Side-chain substitutions in a minibinder against a DUF59 domain-containing protein

The target is a DUF59 domain-containing protein from Eisenbacteria bacterium.

Target sequence: MNENPNDATSNATSNAAAGATPAGEAAASNAPSQQELAIRGALETVMDPEINLSVIDLGLIREVNVTEGKTLVRMMLTTPFCPYAPQMIADVKQAATSVVPQETEVEIMPDAWSPDLMPDPGLLGYSF

Starting binder sequence: SRVERMFRRFMRFFARNPGMNFKDAFREFVRGQGLSAEEQRRLFRRFVWLHIMLRRRLRARLRQ

Here is the predicted structure of the unmutated complex.
């Protein structure tokens, strides 16, 4: 099922039991694994230092794939010549590795970021 | 514009409150202004966009 808007994005499928399984490949699952959710949680503390919002708040983290021996994080930048990209990449690697202690590779996506990619603040639990 | 003036006031408020993150500063900034939740969400995204555009402009000047 392709573009179903009520799909898995709202499903924190049973994250209570996540810690029991080793970091096996969660291939073929449309829902994020417990390790992917934990990594995204840690990434909430990784800030874009120029904007002072997290990479999660800005919607910069597009994929988190945990396989045996390697974690791949694909992220965007808010601008193509962000001088803080090396620092942000290092912080992302450190945060992901702290959750799943294996090699983390960060791939910068060439796609243009826009504010429409930001998660809805209400979905993040904010009421302004 | 009016939104740009509001943005500059927000950024001054944010700079004066270094213990607040951006989202909490925005919440305090819009408190009591009578904005609906949707208006606040739209304004927040516009402030983030304006902040990014401002720093791009500043970086372009510094490359001179």
């Amino acid at each position: 099922m392709n573009e179903n808007p009520n799909d898995a994005t709202s499903n924190a499928t049973s994250n209570a039991a996540a810690g029991a399984t080793p970091a096996g490949e969660a291939a073929a699952s449309n829902a994020p694994s417990q390790q992917e959710l934990a990594i995204r949680g840690a990434l909430e503390t990784v800030m874009d230092p120029e904007i002072n919002l997290s990479v999660i708040d800005l919607g910069l983290i597009r994929e988190v794939n945990v396989t045996e021996g390697k974690t791949l994080v694909r992220m965007m930048l808010t601008t193509p010549f962000c001088p803080y990209a090396p620092q942000m990449i290092a912080d992302v690697k450190q945060a992901a590795t702290s959750v799943v202690p294996q090699e983390t590779e960060v791939e910068i996506m060439p796609d243009a970021w826009s504010p429409d990619l930001m998660p809805d603040p209400g979905l993040l639990g904010y009421s302004f | 514009s009016r939104v740009e003036r509001m943005f500059r006031r927000f950024m001054r408020f944010f700079a004066r409150n270094p213990g607040m993150n951006f989202k909490d500063a925005f919440r305090e900034f819009v408190r009591g202004q009578g904005l609906s939740a949707e208006e606040q969400r739209r304004l927040f995204r516009r402030f983030v966009w304006l902040h990014i555009m401002l720093r791009r402009r500043l970086r372009a000047r510094l490359r001179q």

All structures and binding outcomes described here are computed predictions, with no affinity measurement behind them.

1. His51Ile, in the binder's third helix, leaves predicted binding essentially unchanged. The histidine packs against target Ile51 and hydrogen-bonds to the backbone of target Glu50. Isoleucine keeps the packing but cannot form the bond, and nearby contacts shift: binder Val48, for example, takes over from binder Ile52 in touching target Ile51. The hydrogen bond appears dispensable, or else the repacking offsets its loss. The starting design remains the current lead.

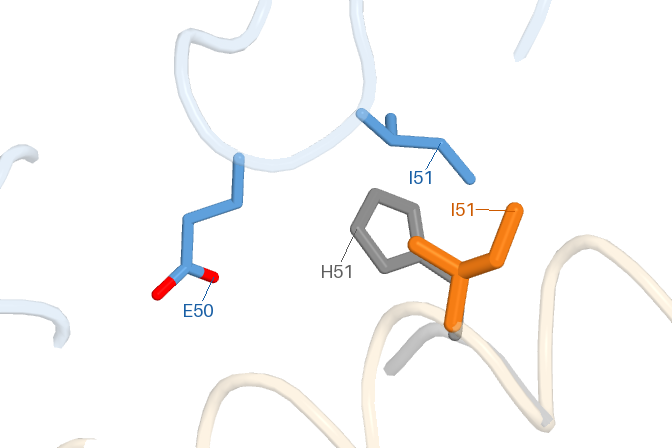
His51Ile beside target Glu50 and Ile51, with the old side chain in gray, the new one in orange and target residues in blue. Throughout, dashed lines are the polar contacts of just the one model drawn; a bond that most other predictions lack is treated as absent in the text.

2. Arg27Glu/Phe44Glu is predicted to be severely damaging. In the current lead, binder Arg27 on the second helix lies against target Tyr126 and Phe128, while Phe44 on the third helix rests on target Leu53, Met118 and Phe128. The variant cannot be placed reliably on the target. Burying a carboxylate among nonpolar side chains is costly, which makes Glu44 a plausible cause, although the charge reversal at position 27 may contribute.

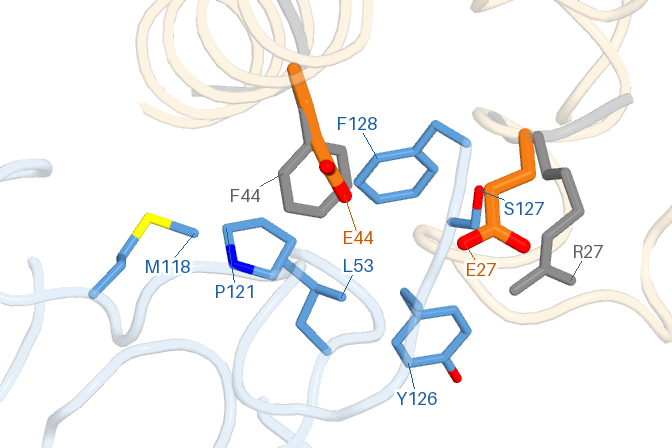
Arg27Glu/Phe44Glu overlaid on the earlier design's pose, near target Leu53, Met118, Tyr126 and Phe128.

3. Lys23His/Arg41Asp ranks far worse than the current lead. Binder Lys23, in the second helix, forms a salt bridge with target Asp57 and touches Tyr126, and binder Arg41, in the third, lies against target Pro121. No dependable model of the new complex emerges. Histidine is shorter than lysine and mostly uncharged at neutral pH, so it probably cannot sustain the salt bridge, but this pair does not separate the two effects.

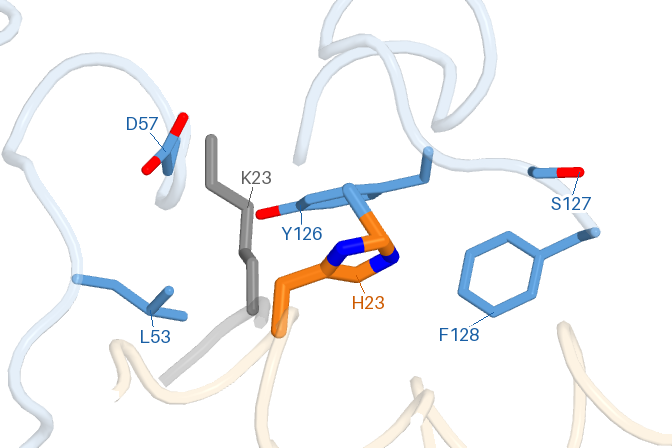
Lys23His, shown with target Leu53, Asp57 and Tyr126.

4. Met20Leu/Ile52Met is expected to hurt binding. Binder Met20, in the loop before the second helix, only grazes target Asn52, whereas binder Ile52 nestles among target Ile51, Thr78 and Trp113. The variant's position on the target is uncertain. A flexible methionine may fill that site less well than a compact, branched isoleucine, though the loop substitution cannot be excluded as the cause.

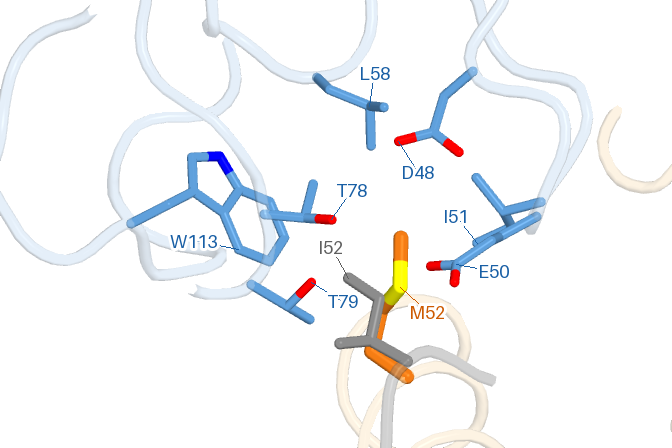
Ile52Met among target Ile51, Thr78 and Trp113.

5. With Phe14His/Lys23Asp, predicted binding is reduced. Binder Phe14 reaches from the first helix to target Asn52, and Lys23 pairs with target Asp57. The new contacts cannot be assigned with confidence, but an aspartate at position 23 would face a like charge. Both variants so far that remove this lysine fare poorly, which suggests a need for positive charge, although each carries a second substitution.

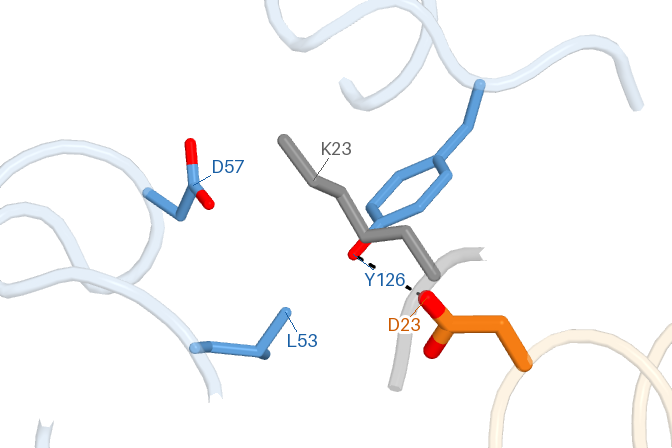
Lys23Asp near target Leu53, Asp57 and Tyr126.

6. Trp49Tyr ranks better and becomes the current lead. The binder's tryptophan, on the third helix, touches target Trp113 and Pro115, while the tyrosine touches only Pro115. Aromatic rings stack well against proline, and the smaller ring evidently suffices for that. The contacts do not explain the gain itself, but they show that a better-ranked design need not touch more of the target.

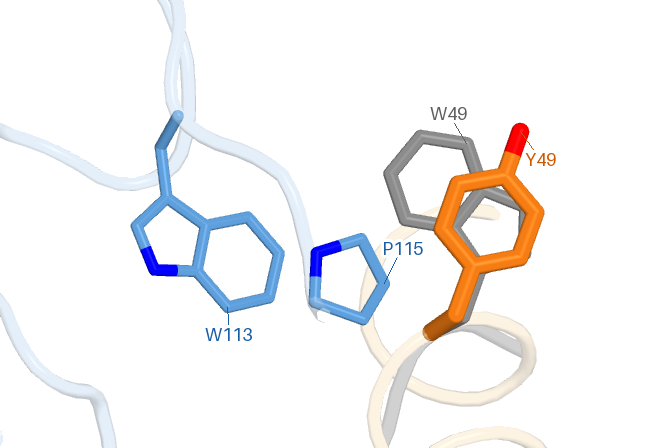
Trp49Tyr beside target Trp113 and Pro115.

7. Arg55Asp/Arg59Phe is predicted to be damaging. Both arginines project from the later turns of the binder's third helix and form salt bridges with target Glu50. Arg59 also hydrogen-bonds to target Thr79 and lies against Pro83. The variant has no well-defined binding geometry. Neither replacement can pair with the glutamate, and the aspartate would repel it, so lost charge complementarity is a likely explanation.

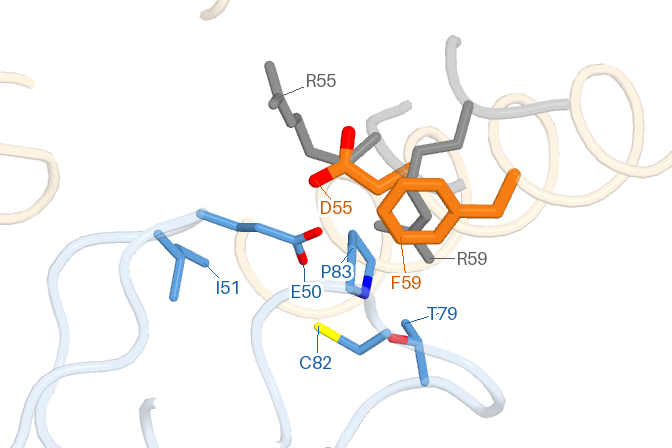
Arg55Asp/Arg59Phe with target Glu50, Thr79 and Pro83.

8. Val48Ala/Arg55Lys is expected to hurt binding badly. Binder Val48, midway along the third helix, sits against target Leu53 and Met118, and Arg55 pairs with target Glu50. How the variant would dock is unclear. Alanine may leave a gap in the nonpolar center of the interface, while lysine keeps the charge but lacks arginine's broad hydrogen-bonding group. Either change could account for the loss.

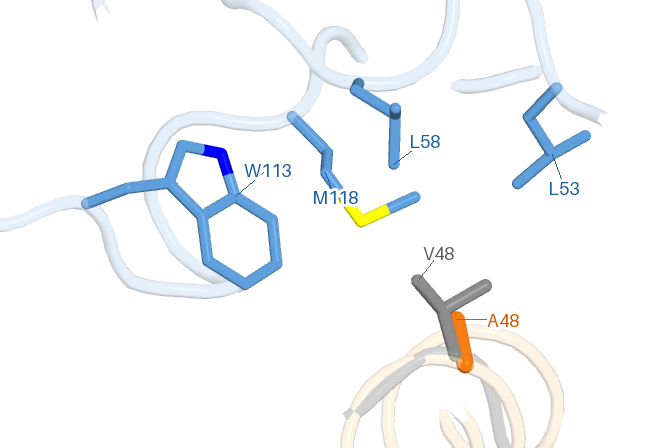
Val48Ala superimposed on the earlier design's pose, with target Leu53, Trp113 and Met118.

9. Phe22Gln/Arg41Phe improves predicted binding and is carried forward as the current lead. At the start of the binder's second helix, Phe22 touches target Asn52 and Leu53. Glutamine retains the Leu53 contact and adds a hydrogen bond to the backbone of target Ile51. At binder position 41, phenylalanine gives up a salt bridge to target Asp120, present in the outgoing lead, and spreads along target Met118 through Pro121. Binder Arg56 also gains a hydrogen bond to the backbone of target Thr78. The benefit cannot be assigned to either substitution alone.

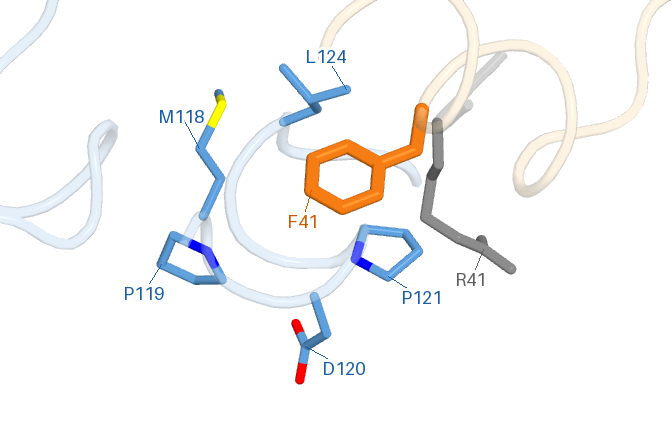
Arg41Phe alongside target Met118, Pro119, Asp120 and Pro121.

10. Phe26Met/Gln40Met ranks far worse. These binder residues, on the second and third helices, make only glancing contact with target Tyr126 in the current lead, yet the variant yields no trustworthy complex. Such light contacts do not explain so large a drop. One possibility is that the original side chains help hold the binder's own helices together.

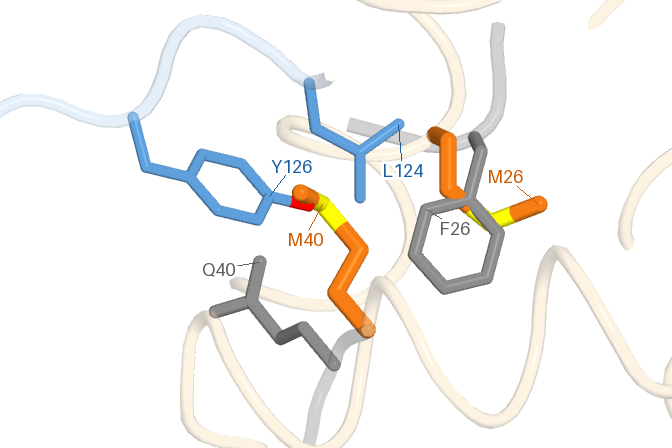
Phe26Met/Gln40Met laid onto the earlier design's pose, near target Leu124 and Tyr126.

11. Arg56His reduces predicted binding. The binder's arginine lies against target Thr79 and hydrogen-bonds to the backbone of Thr78. Histidine preserves the Thr79 contact but loses the bond, with no other contact changing. The shorter side chain presumably cannot reach the backbone, so length and hydrogen-bond donation both seem useful at this edge of the site.

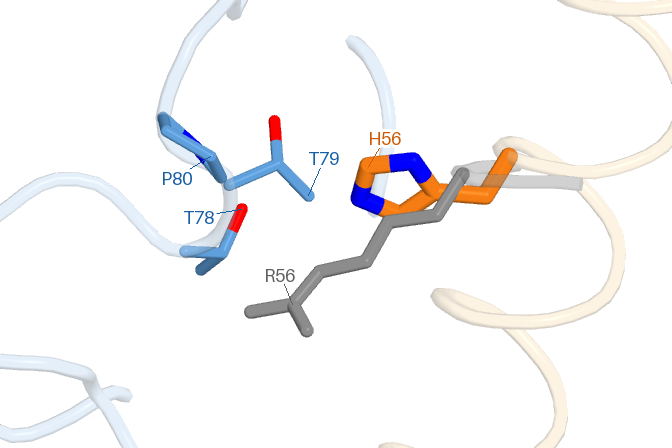
Arg56His next to target Thr78, Thr79 and Pro80.

12. Arg45Leu is predicted to be highly damaging. From the binder's third helix, Arg45 packs against target Pro115 and Met118 and hydrogen-bonds to the backbone of both. With leucine, the complex is no longer modelled convincingly. Leucine offers nonpolar surface but no side-chain donor for backbone carbonyls. Because the substitution stands alone, it is good evidence that the arginine matters, probably through those bonds.

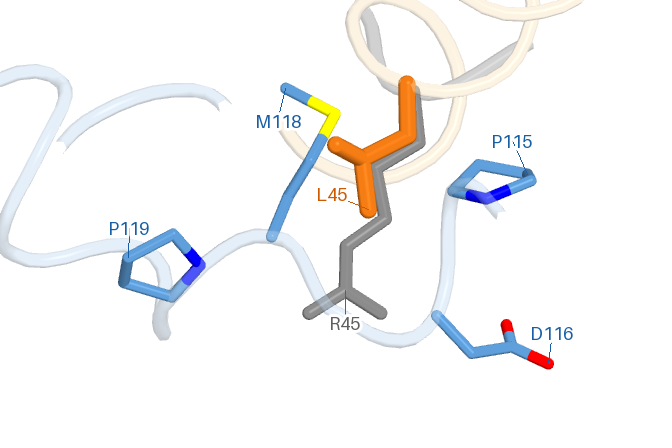
Arg45Leu placed on the earlier design's pose, with target Pro115, Met118 and Pro119.

13. Lys23Gln sharply reduces predicted binding. In the current lead, the binder's lysine lies along target Leu53 and forms its salt bridge with Asp57. Glutamine is polar and fairly long but neutral, and the variant finds no convincing placement. This isolates the position that variants 3 and 5 changed in pairs, and it supports the inference that target Asp57 needs a cationic partner.

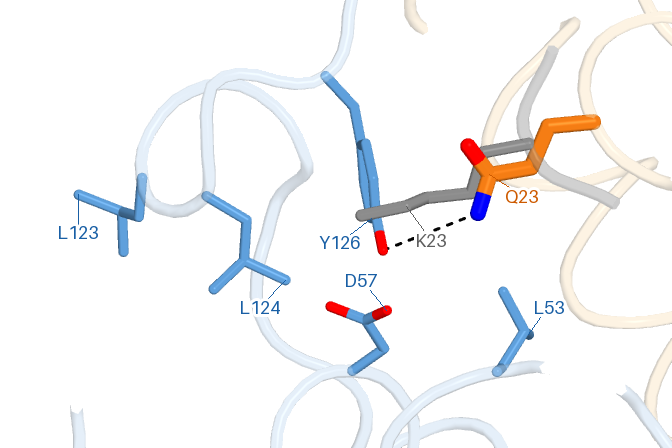
Lys23Gln with target Leu53, Asp57 and Tyr126.

14. Phe41Leu/Phe44Met ranks worse than the current lead. At binder position 41, leucine keeps contact with target Asp120 and Pro121 but no longer reaches Met118 or Pro119. At position 44, methionine stays on target Leu53 and exchanges Met118 and Leu124 for Phe128. Binder Val48 also loses target Leu53, and Arg56 loses its backbone hydrogen bond. Both replacements are hydrophobic, so the drop may reflect a poorer fit around target Met118, which neither now touches.

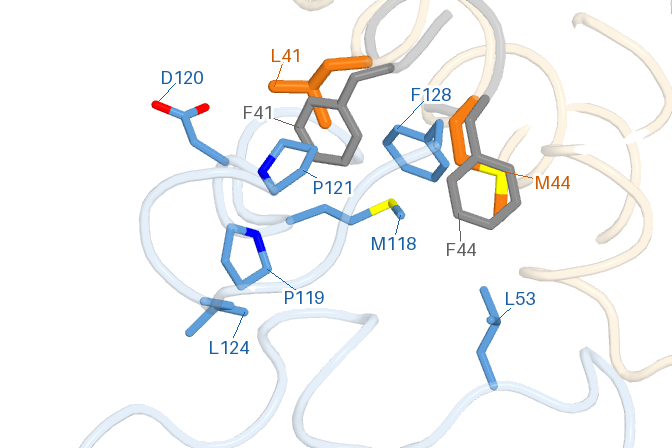
Phe41Leu/Phe44Met among target Leu53, Met118, Pro121 and Phe128.

15. Arg45Tyr/Arg59Met is expected to hurt considerably. It removes the binder arginine that bonds to the backbone of target Pro115 and Met118, along with the one that pairs with Glu50 and rests on Pro83. The resulting pose is unreliable. Tyrosine's hydroxyl is probably a poor stand-in for a guanidinium group, and methionine has no charge. The result agrees with variant 12 but says little about position 59 alone.

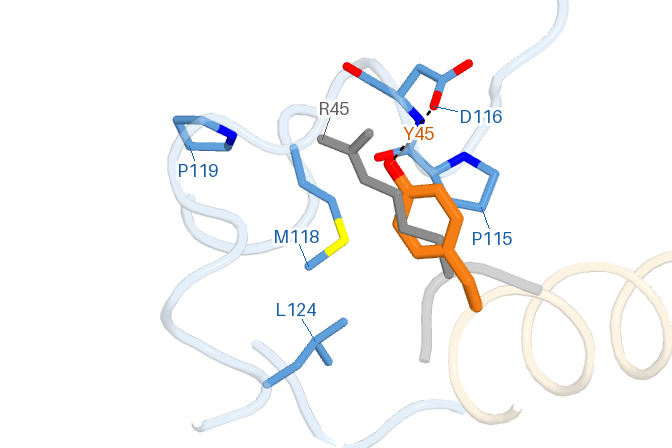
Arg45Tyr beside target Pro115, Asp116, Met118 and Pro119.

16. Gln22Ser/Arg59Lys also ranks far worse. Binder Gln22 bonds to the backbone of target Ile51 and touches Leu53, while Arg59 engages target Glu50 and Pro83. The modelled complex is too uncertain to show what replaces these contacts. Both substitutions conserve general character but shorten the side chain, so reach or shape may matter at one or both sites.

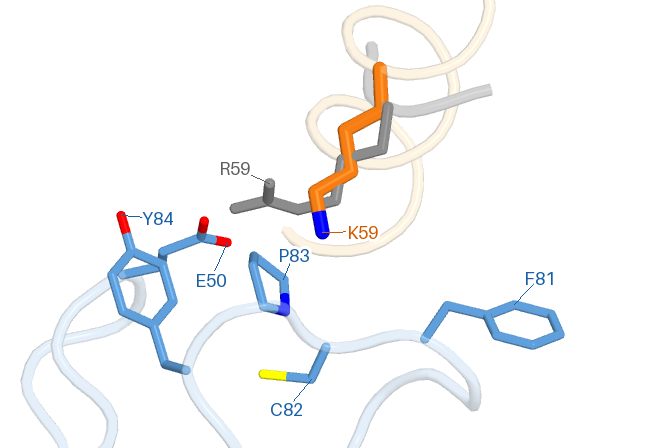
Arg59Lys near target Glu50, Cys82 and Pro83.

17. Lys23Arg/Phe41Asp is predicted to be advantageous and becomes the current lead. Binder Arg23 maintains the salt bridge with target Asp57 and packs against Tyr126 in place of Leu53, while Asp41 touches only target Pro121. The backbones of binder Met20 and Gln22 now hydrogen-bond to target Asn52, and binder Val48 reaches target Trp113. In exchange, the bonds from Gln22 and Arg56 to the backbone of target Ile51 and Thr78 disappear, as does Arg45's packing on target Pro115.

Neither substitution can claim the gain alone, but broad packing at position 41 is evidently not essential. The acceptance of Asp41 here also points to His23 as the likelier problem in variant 3.

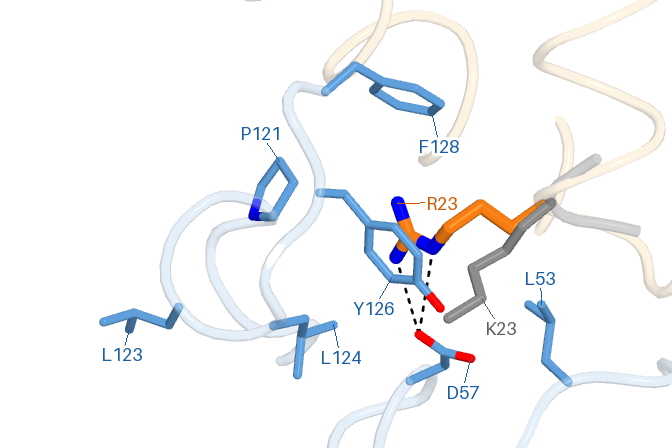
Lys23Arg with target Leu53, Asp57 and Tyr126.

18. Under Asn21Met/Gln22Phe, predicted binding is reduced. Methionine, in the binder's loop, still touches target Asn52, and phenylalanine packs against target Ile51 and Leu53. However, the backbones of binder residues 20 and 22 lose their hydrogen bonds to target Asn52, and binder Phe14 loses contact with it. Binder His51 regains its bond to the backbone of target Glu50, but this and the new packing apparently do not compensate.

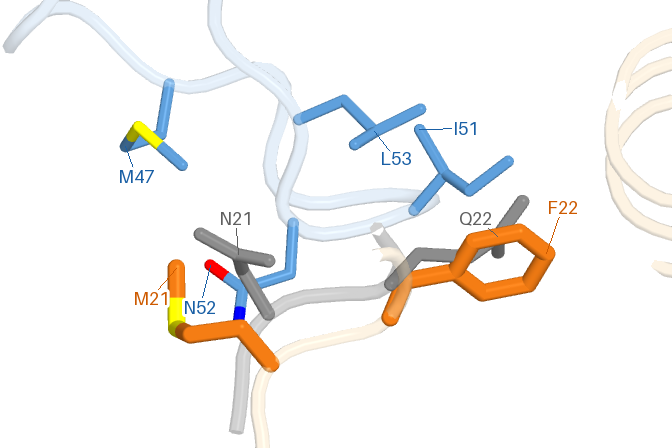
Asn21Met/Gln22Phe near target Met47, Ile51, Asn52 and Leu53.

19. Asn21Met alone ranks far worse than the current lead. The binder's asparagine packs against target Asn52, whereas methionine merely brushes target Met47 and Asn52. The same backbone hydrogen bonds vanish as in variant 18, and binder Val48 loses target Trp113. Asparagine often caps the start of a helix, so it may hold this loop in a shape suited to those bonds. The comparison suggests that Met21 drives the loss in variant 18 and that Phe22 partly cushions it.

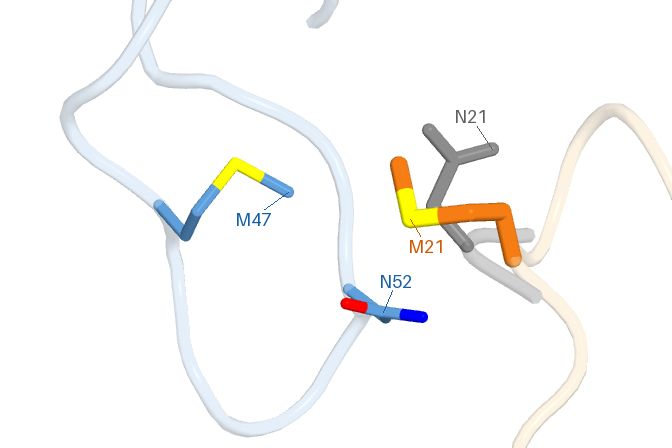
Asn21Met beside target Met47 and Asn52.

The best design overall is variant 17. It carries Phe22Gln/Lys23Arg/Arg41Asp/Trp49Tyr relative to the start, ranks far better than the starting design, and has a confidently predicted interface.

Final binder sequence: SRVERMFRRFMRFFARNPGMNQRDAFREFVRGQGLSAEEQDRLFRRFVYLHIMLRRRLRARLRQ

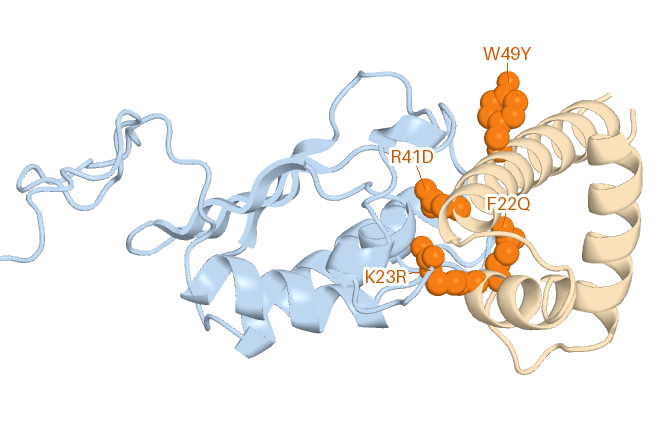
The final complex, with the target in pale blue, the binder in pale orange and the side chains that differ from the start as orange spheres.

The predictions favor a binder with a well-fitted nonpolar center flanked by long, positively charged side chains. Binder Phe44, Val48 and Ile52 cover the surface formed by target Ile51, Leu53, Trp113, Met118 and Phe128. Variants that make these positions charged, smaller or more flexible all rank lower, though always with a second substitution present. Tyrosine is preferred to tryptophan at binder position 49, against target Pro115.

The clearest polar preferences are a cation at binder position 23 for target Asp57, arginine at 45 for the target backbone from Pro115 to Pro119, and asparagine at 21, where the binder's loop meets target Asn52. Arginine at 56 is favored over histidine. Paired substitutions also support keeping Arg55 and Arg59 near target Glu50, as well as Phe26 and Gln40, which rest on target Phe128 in the final model. Gln22 belongs to the best combination, while binder positions 41 and 51 appear more permissive.

The predictions argue against neutral or acidic residues facing the target's Asp57 and Glu50, against charge in the nonpolar center, and against hydrophobic replacements for the residues that form or support the hydrogen bonds around target Asn52 and Met118.